# Mutating a nanobody against a DUF2625 family protein

The target is a DUF2625 family protein from Actinomycetes.

Target sequence: MNRTADELANVADPVWPEMLRAVNSHDDARVIPLPRERGMRVLEALQVTARSALGALALNTGGLVVDHGWFRIFGGGGEGVPDLASVNSLPASGPPPALLVAQDVLGGQFAIDGGGLRLNPGAVCYLGPDTLTWGDLGIGHGQFVFSAIEGHLAEAFADLRWPGWEEEVSALAPGQGITLYPPPFSEEGRDIGKVHRRPAPMEELVLFYADAAAQLNERTDRECRTP

Starting nanobody, numbered sequentially along the chain: QVQLVESGGGLVQPGGSLRLSCAASGFKSSINAMGWFRQDPGKEREFVAALNWNSGNTAYADSVKGRFTISRDNAKNTLYLQMNNPKPEDTAVYYCARNFFLTRSGGYRRSGYWGQGTQVTVSS

Computed backbone of the complex, before any changes:
């Protein structure tokens, strides 16, 4: 049975005030504005309450741009950042096998494993341009959001960053990312400091790495089936 | 400075046991995955076992399931590999690695942190 947007929004102990305080404590983070009526529609499509980080983001933000813009955490949509409902084709008849929740400036994708990634149901997983395979962060979505706001993901992403990345990344609109050529999944592209970089639409980067990942999985399935 | 230091390698008889340790230092993040890889001369490193430090979830290569156990000591920031019932084909240099994502196939980001390695030799 589906709950109304009002039922989902009007909860005890909503997480948004804590999240907003965290964002306001960091000058490298900001909230994308969102009209209330759009937030209510996205919240209803998700069927989560405002007590959760997902609900708080959907209701109160177009998304978050954090860590100088390296991470774009999804909410109700805006400034070229997709909304949580549309990016996941919601509403749907059942829970999705994975729920996309964020992307990074290089075209990497973050998703909650709904069971379909077969990694760690309930945890945030990452599909990176360097590995082209999903990997488990080992933390839930709420912890992921607060860790990203507070700069606690910096060590985990240091190998994908280059000197001066903060200025380059902060100059981009949130709907833009940075291409890397040669790409990081190639042997020639493994040294991030030596590759060519250019701004590009995020959707192009996401599609490029999704296609590359699909081709890798198809070849692996064919090659690994012989004894 | 970031360091991974393996210890506990050596000679072991088939059917015996050996425990490898990896002391980690200089890392600031609590979000990580650590694991063991092994390498024969002239070959690429092969995944052995890994765990996600935050969740405790583990992954093992098929060749070692049921014989090897990965574990951790949070207070000592140390990863362990308990090698029970080793076989001659387990002979290799064993490397500790730290990365930040645990994959189903044991794939680590190639740019992660690696220790110096410790030799394990299973007599035949």
């Amino acid at each position: 049975m589906n709950r109304t947007a009002d039922e989902l929004a009007n909860v005890a102990d909503p997480v948004w005030p804590e999240m907003l305080r965290a964002v306001n404590s960091h000058d490298d983070a900001r909230v994308i504005p969102l009209p209330r009526e759009r937030g209510m529609r996205v919240l209803e499509a998700l069927q989560v309450t405002a007590r959760s980080a997902l609900g708080a983001l959907a209701l109160n933000t177009g998304g978050l741009v954090v860590d100088h813009g390296w991470f774009r955490i999804f909410g109700g949509g805006g400034e070229g950042v997709p909304d949580l409902a549309s990016v996941n084709s919601l509403p749907a008849s059942g829970p999705p096998p994975a729920l996309l929740v964020a992307q990074d400036v290089l075209g990497g994708q973050f998703a909650i494993d709904g069971g379909g990634l077969r990694l760690n149901p309930g945890a945030v997983c990452y599909l990176g341009p360097d590995t082209l395979t999903w990997g488990d962060l080992g933390i839930g979505h709420g912890q992921f959001v607060f860790s990203a706001i507070e700069g606690h993901l910096a060590e985990a992403f240091a190998d994908l960053r280059w000197p001066g990345w903060e200025e380059e990344v902060s100059a981009l609109a949130p709907g833009q990312g940075i291409t890397l050529y040669p790409p990081p999944f190639s042997e020639e592209g493994r040294d991030i400091g030596k590759v060519h970089r250019r701004p590009a639409p995020m959707e192009e980067l996401v599609l490029f790495y999704a296609d590359a990942a699909a081709q890798l999985n198809e070849r692996t399935d064919r090659e690994c089936r012989t004894p | 400075q970031v360091q991974l230091v393996e210890s506990g390698g050596g000679l072991v008889q088939p059917g015996g046991s050996l425990r490898l340790s990896c002391a980690a230092s200089g890392f600031k993040s609590s979000i990580n995955a650590m694991g063991w890889f092994r390498q024969d001369p002239g070959k690429e490193r092969e995944f052995v076992a890994a765990l996600n430090w935050n969740s405790g979830n583990t992954a093992y290569a098929d060749s070692v399931k049921g014989r090897f156990t990965i574990s951790r000591d949070n207070a000592k920031n140390t990863l362990y590999l308990q090698m029970n019932n080793p076989k001659p084909e387990d002979t290799a240099v064993y490397y500790c690695a730290r990365n930040f994502f645990l994959t189903r196939s044991g794939g680590y980001r190639r740019s992660g942190y690696w220790g110096q390695g410790t030799q394990v030799t299973v007599s035949s």

All structures and binding effects below are a model's plausible estimates, not measurements.

## Variant 1: N57Y and S111R

With N57Y and S111R, the nanobody is predicted to bind far more weakly. Originally, binder Asn57 hydrogen-bonds to target Asn120, and binder Ser111 grazes target Asp159. The variant cannot be placed reliably on the target, and neither mutation can be blamed alone.

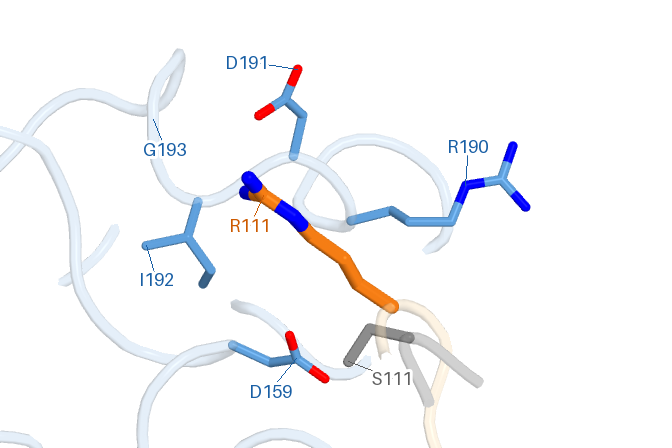
S111R, with the old side chain in gray, the new one in orange, and target Asp159 and Arg190 to Gly193 in blue. The close-ups each come from a single predicted structure, whose polar contacts are dashed; the text follows the consensus of the predictions, so the two can differ.

## Variant 2: L102N and R110Q

Predicted affinity falls with L102N and R110Q. In the parent sequence (the best design so far), binder Leu102 shares a backbone hydrogen bond with target Asp136, while binder Arg110 lies against target Arg190. Glutamine would remove that like-charge pairing, but the new complex is too uncertain to interpret.

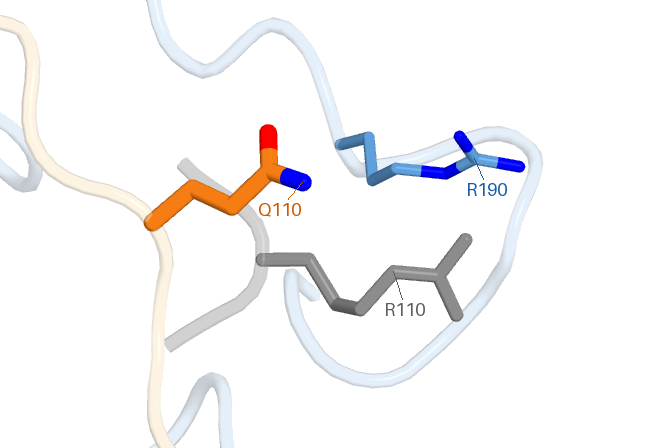
R110Q with target Arg190.

## Variant 3: F100E and L102F

The predicted effect of F100E with L102F is strongly negative. Binder Phe100, in CDR3, rests against target Glu155 and Ala156, so a glutamate there could be repelled. A bulkier residue 102 might also disturb the backbone bond to target Asp136. No dependable binding geometry emerges to test either idea.

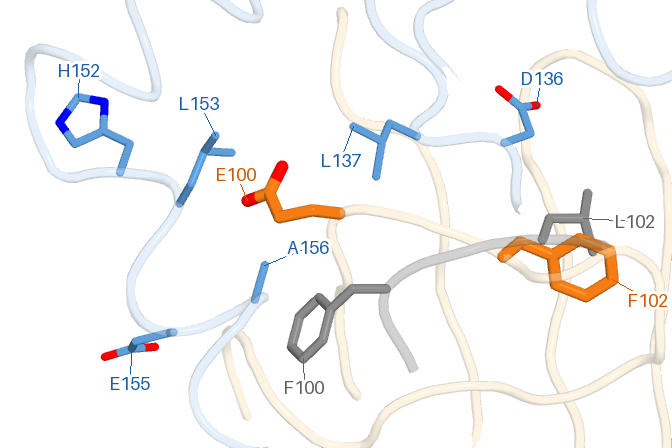
F100E and L102F with target Asp136, Leu137, His152, Leu153, Glu155 and Ala156.

## Variant 4: G26D

G26D is expected to reduce affinity. Gly26, in CDR1, just reaches target Glu155, whereas aspartate makes no lasting contact. Binder Ser30 and Ile31 gain contacts, but the backbone of binder Lys28 loses its hydrogen bond to Glu155. Added negative charge near that glutamate, or lost glycine flexibility, may be responsible.

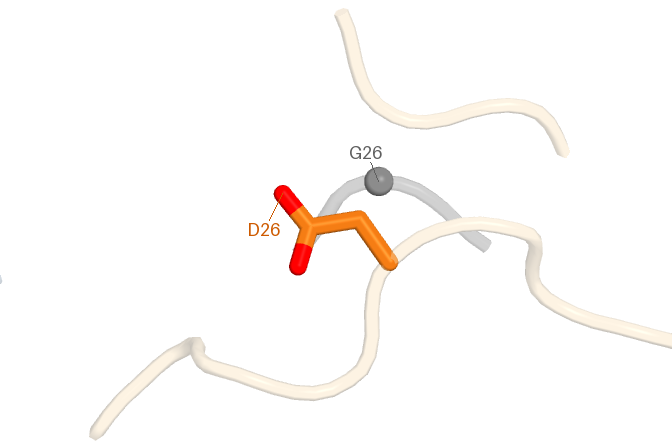
G26D, with the old binder overlaid on the new pose and no target residue close enough to draw.

## Variant 5: Y108D and G112K

The variant carrying Y108D and G112K is predicted to bind more tightly. Binder Gly112 only skims target Asp159, but Lys112 lies against it and forms a salt bridge. Binder Asp108 lightly meets target Thr131, where tyrosine had no stable contact. Among other shifts, binder Arg109 loses its salt bridge to target Asp130.

The new charge pair is a likely contributor, although it is not tested alone. Both mutations enter the parent sequence.

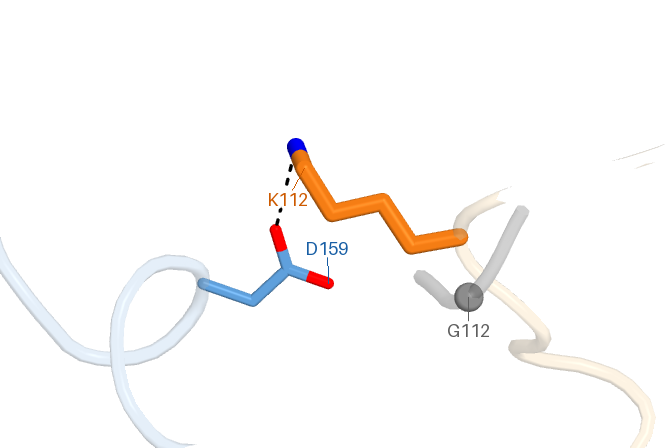
G112K with target Asp159.

## Variant 6: S105G and G107A

Predicted affinity rises with S105G and G107A. Neither CDR3 position holds a target contact before or after. Binder Asn32 settles against target Ala156, while binder Ser30 and Phe100 lose contacts. These changes do not clearly explain the gain, though relocating a glycine may alter the loop's preferred shape. Both mutations are carried forward.

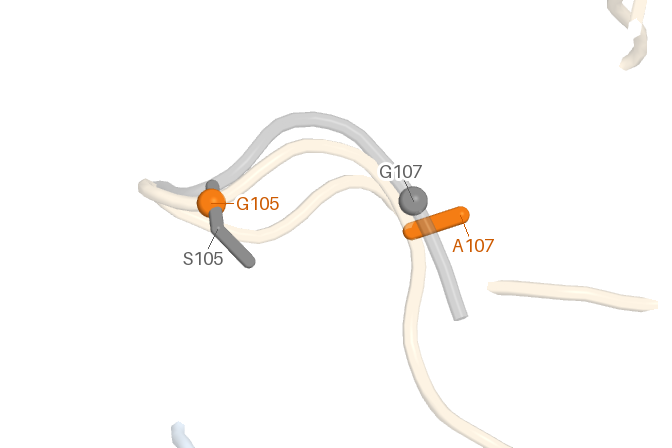
S105G and G107A, with no target residue within drawing range.

## Variant 7: N54L and F101M

Together, N54L and F101M are expected to reduce affinity sharply. Asn54, in CDR2, sits against target Ile139, which leucine only brushes. Binder Phe101 covers target Gly135 to Leu137, and methionine occupies much the same area, also reaching target Tyr126 and Phe157. A flexible chain may replace a rigid ring poorly, but the looser fit at 54 could matter as well.

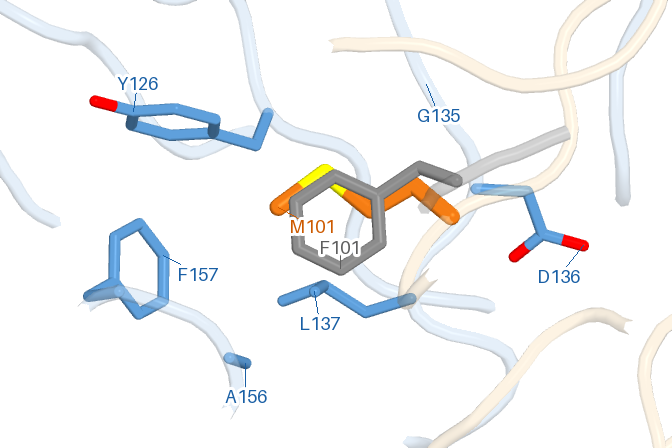
F101M with target Tyr126, Gly135 to Leu137, Ala156 and Phe157.

## Variant 8: D108E and S111D

D108E with S111D has a large negative predicted effect. Lengthening binder residue 108 loses its packing against target Thr131, and binder residue 111 loses its faint contact with target Asp159. Repulsion between Asp111 and Asp159 is plausible, but the two mutations' effects cannot be separated.

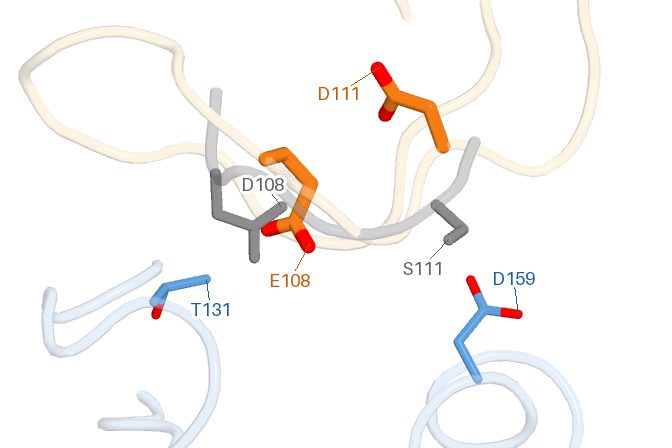
D108E and S111D with target Thr131 and Asp159.

## Variant 9: S111H

Predicted affinity falls steeply with S111H. Histidine gives up serine's marginal contact with target Asp159 and finds no replacement. Elsewhere, binder Asn32 leaves target Ala156, binder Phe100 returns to target Glu155 and Ala156, and binder Arg109 bonds to the backbone of target Pro184. These exchanges do not account for the loss.

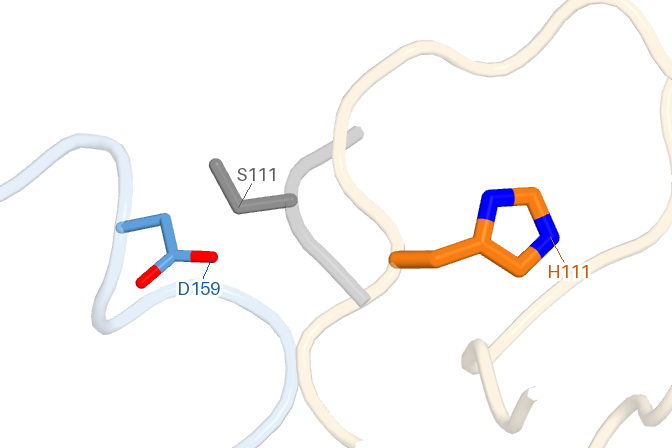
S111H with target Asp159.

## Variant 10: Y113H

Y113H leaves predicted affinity essentially unchanged. Binder Tyr113 has no persistent target contact, and histidine only approaches target Asp159, which suggests a peripheral position. Binder Arg109 loses its hydrogen bond to the backbone of target Asp130 without evident cost. The parent sequence keeps tyrosine.

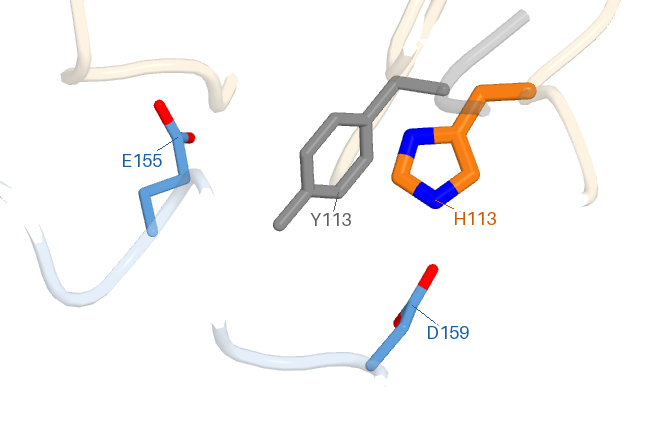
Y113H with target Glu155 and Asp159.

## Variant 11: N52I

The N52I variant is predicted to bind much more weakly. Asn52, in CDR2, lies loosely along target Asp136 to Gly138, and isoleucine presses against Gly138. In the starting design, asparagine hydrogen-bonds to this stretch of backbone, so the site may suit a small polar group better than a branched hydrocarbon.

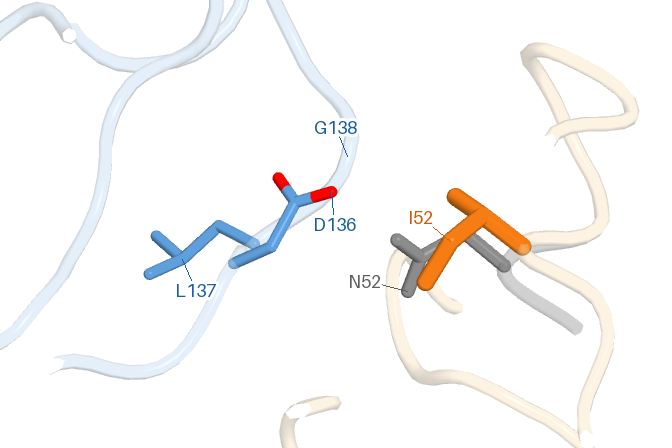
N52I with target Asp136, Leu137 and Gly138.

## Variant 12: D108N

For D108N, the predicted effect is negative. Asparagine keeps the size of binder Asp108 but removes its charge. Contact with target Thr131 loosens, and binder Arg109 loses its bond to the backbone of target Asp130. That bond also disappears with the neutral outcome of Y113H, so the charge or the Thr131 fit seems more important.

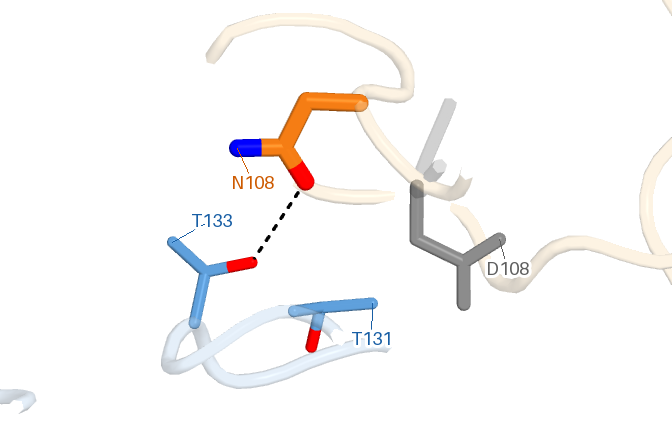
D108N with target Thr131 and Thr133.

## Variant 13: R109Y

R109Y is expected to reduce affinity greatly. Binder Arg109 hydrogen-bonds to the backbone of target Asp130, despite lying near the positive target Arg190. Tyrosine removes that repulsion but keeps no target contact. Arginine's reach and its ability to donate hydrogen bonds apparently outweigh the like charge.

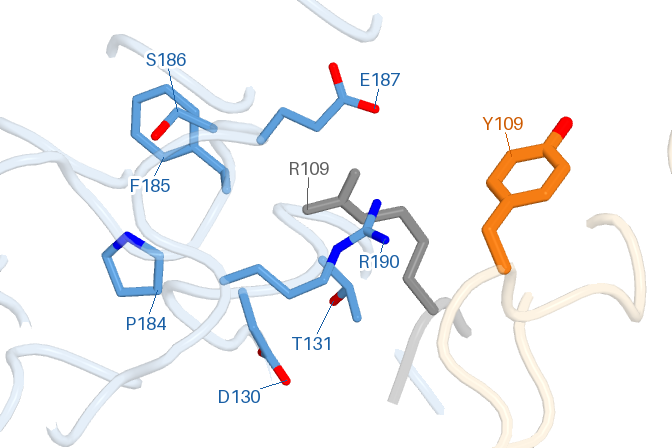
R109Y with target Asp130, Thr131, Pro184 to Glu187 and Arg190.

## Variant 14: I31G and N52W

With I31G and N52W, predicted affinity falls a long way. Glycine removes the CDR1 side chain that nestles against target Leu137 and Ile139. Binder Trp52 spreads over target Asp136 to Gly138, and it and binder Ser55 and Asn57 form hydrogen bonds to the target backbone. These additions may fail to repay the lost hydrophobic packing, or tryptophan may itself be too bulky.

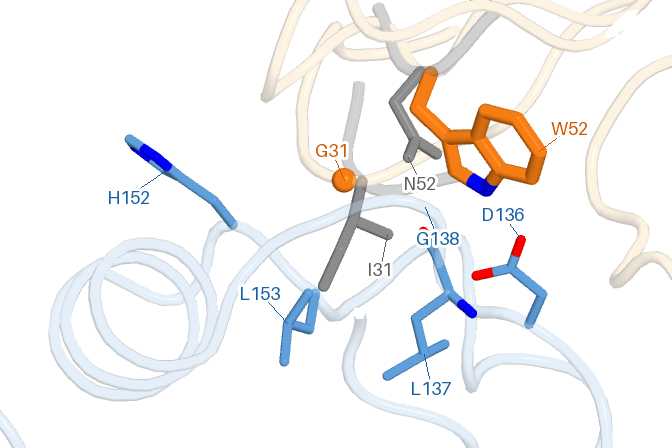
N52W and I31G with target Asp136 to Gly138, His152 and Leu153, the old binder overlaid on the new pose.

## Variant 15: N99S

N99S has a strongly negative predicted effect. Binder Asn99 makes only glancing contact with target Glu155 and Ala156, and serine holds none. Binder Asn32 and Asp108 lose their packing, while Ser30 and Phe100 regain contacts. The direct loss seems too small to explain the result, so Asn99 may help organize CDR3.

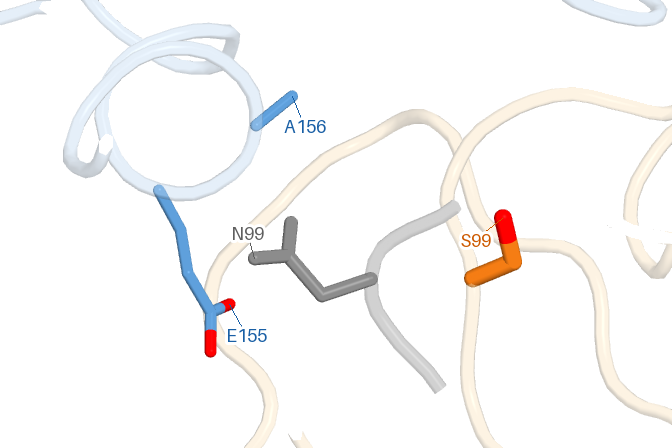
N99S with target Glu155 and Ala156.

## Variant 16: S111W

S111W is expected to enhance affinity. Tryptophan loses serine's slight contact with target Asp159 and has no stable target partner. However, binder Ser30 gains hydrogen bonds to target Ser147 and the His152 backbone, and binder Phe100 meets target Glu155, while binder Asn32 leaves target Ala156.

The benefit is presumably indirect, and the contacts do not establish why tryptophan and histidine differ so much here. S111W joins the parent sequence.

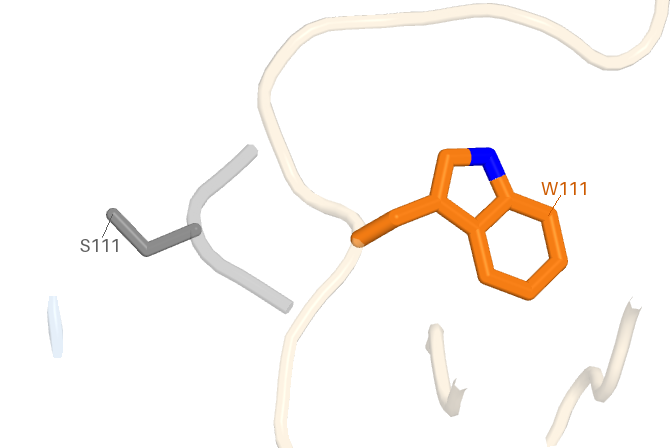
S111W, with the old binder superimposed on the new pose and no target residue near enough to show.

## Final design: S105G, G107A, Y108D, S111W and G112K

Variant 16 is the best overall. Its interface is modelled with confidence, and it is predicted to bind far more tightly than the starting nanobody.

Final sequence: QVQLVESGGGLVQPGGSLRLSCAASGFKSSINAMGWFRQDPGKEREFVAALNWNSGNTAYADSVKGRFTISRDNAKNTLYLQMNNPKPEDTAVYYCARNFFLTRGGADRRWKYWGQGTQVTVSS

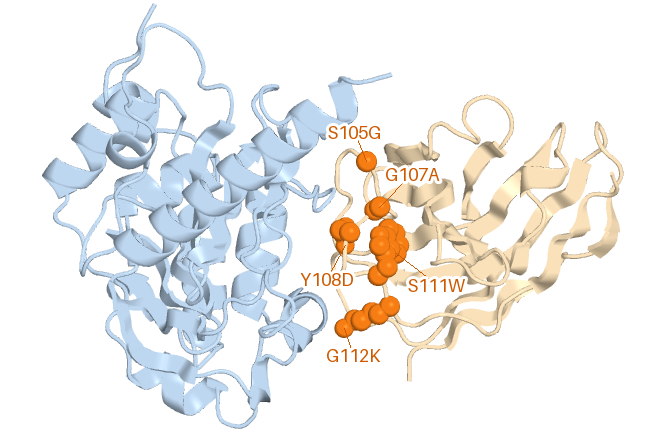
The final complex, with the target in pale blue, the binder in pale orange and the mutated side chains as orange spheres.

## What the predictions favor

The predictions favor hydrophobic side chains around target Leu137. Binder Ile31 meets it along with target Ile139, Leu153 and Ala156, and binder Phe101 along with target Tyr126 and Phe157. Nearby, the backbone of target Asp136 takes hydrogen bonds from binder Asn52 and the Leu102 backbone.

The acidic surface appears to suit positive partners. In the final model, binder Arg98, Arg110 and Lys112 pair with target Glu155, Asp130 and Asp159, respectively. Glu155 also contacts the CDR1 backbone and binder Phe100.

Within CDR3, single mutations support Asn99, Asp108, Arg109 and Trp111, while Gly105 and Ala107 are supported only as a pair. Several of these make little or no target contact, so loop shape probably matters too.

The predictions argue against aspartate at binder position 26, isoleucine at 52 and histidine at 111. Less certainly, because the evidence comes from paired mutations, they also discourage acids at 100 and 111, tryptophan at 52, and giving up Ile31 or Phe101.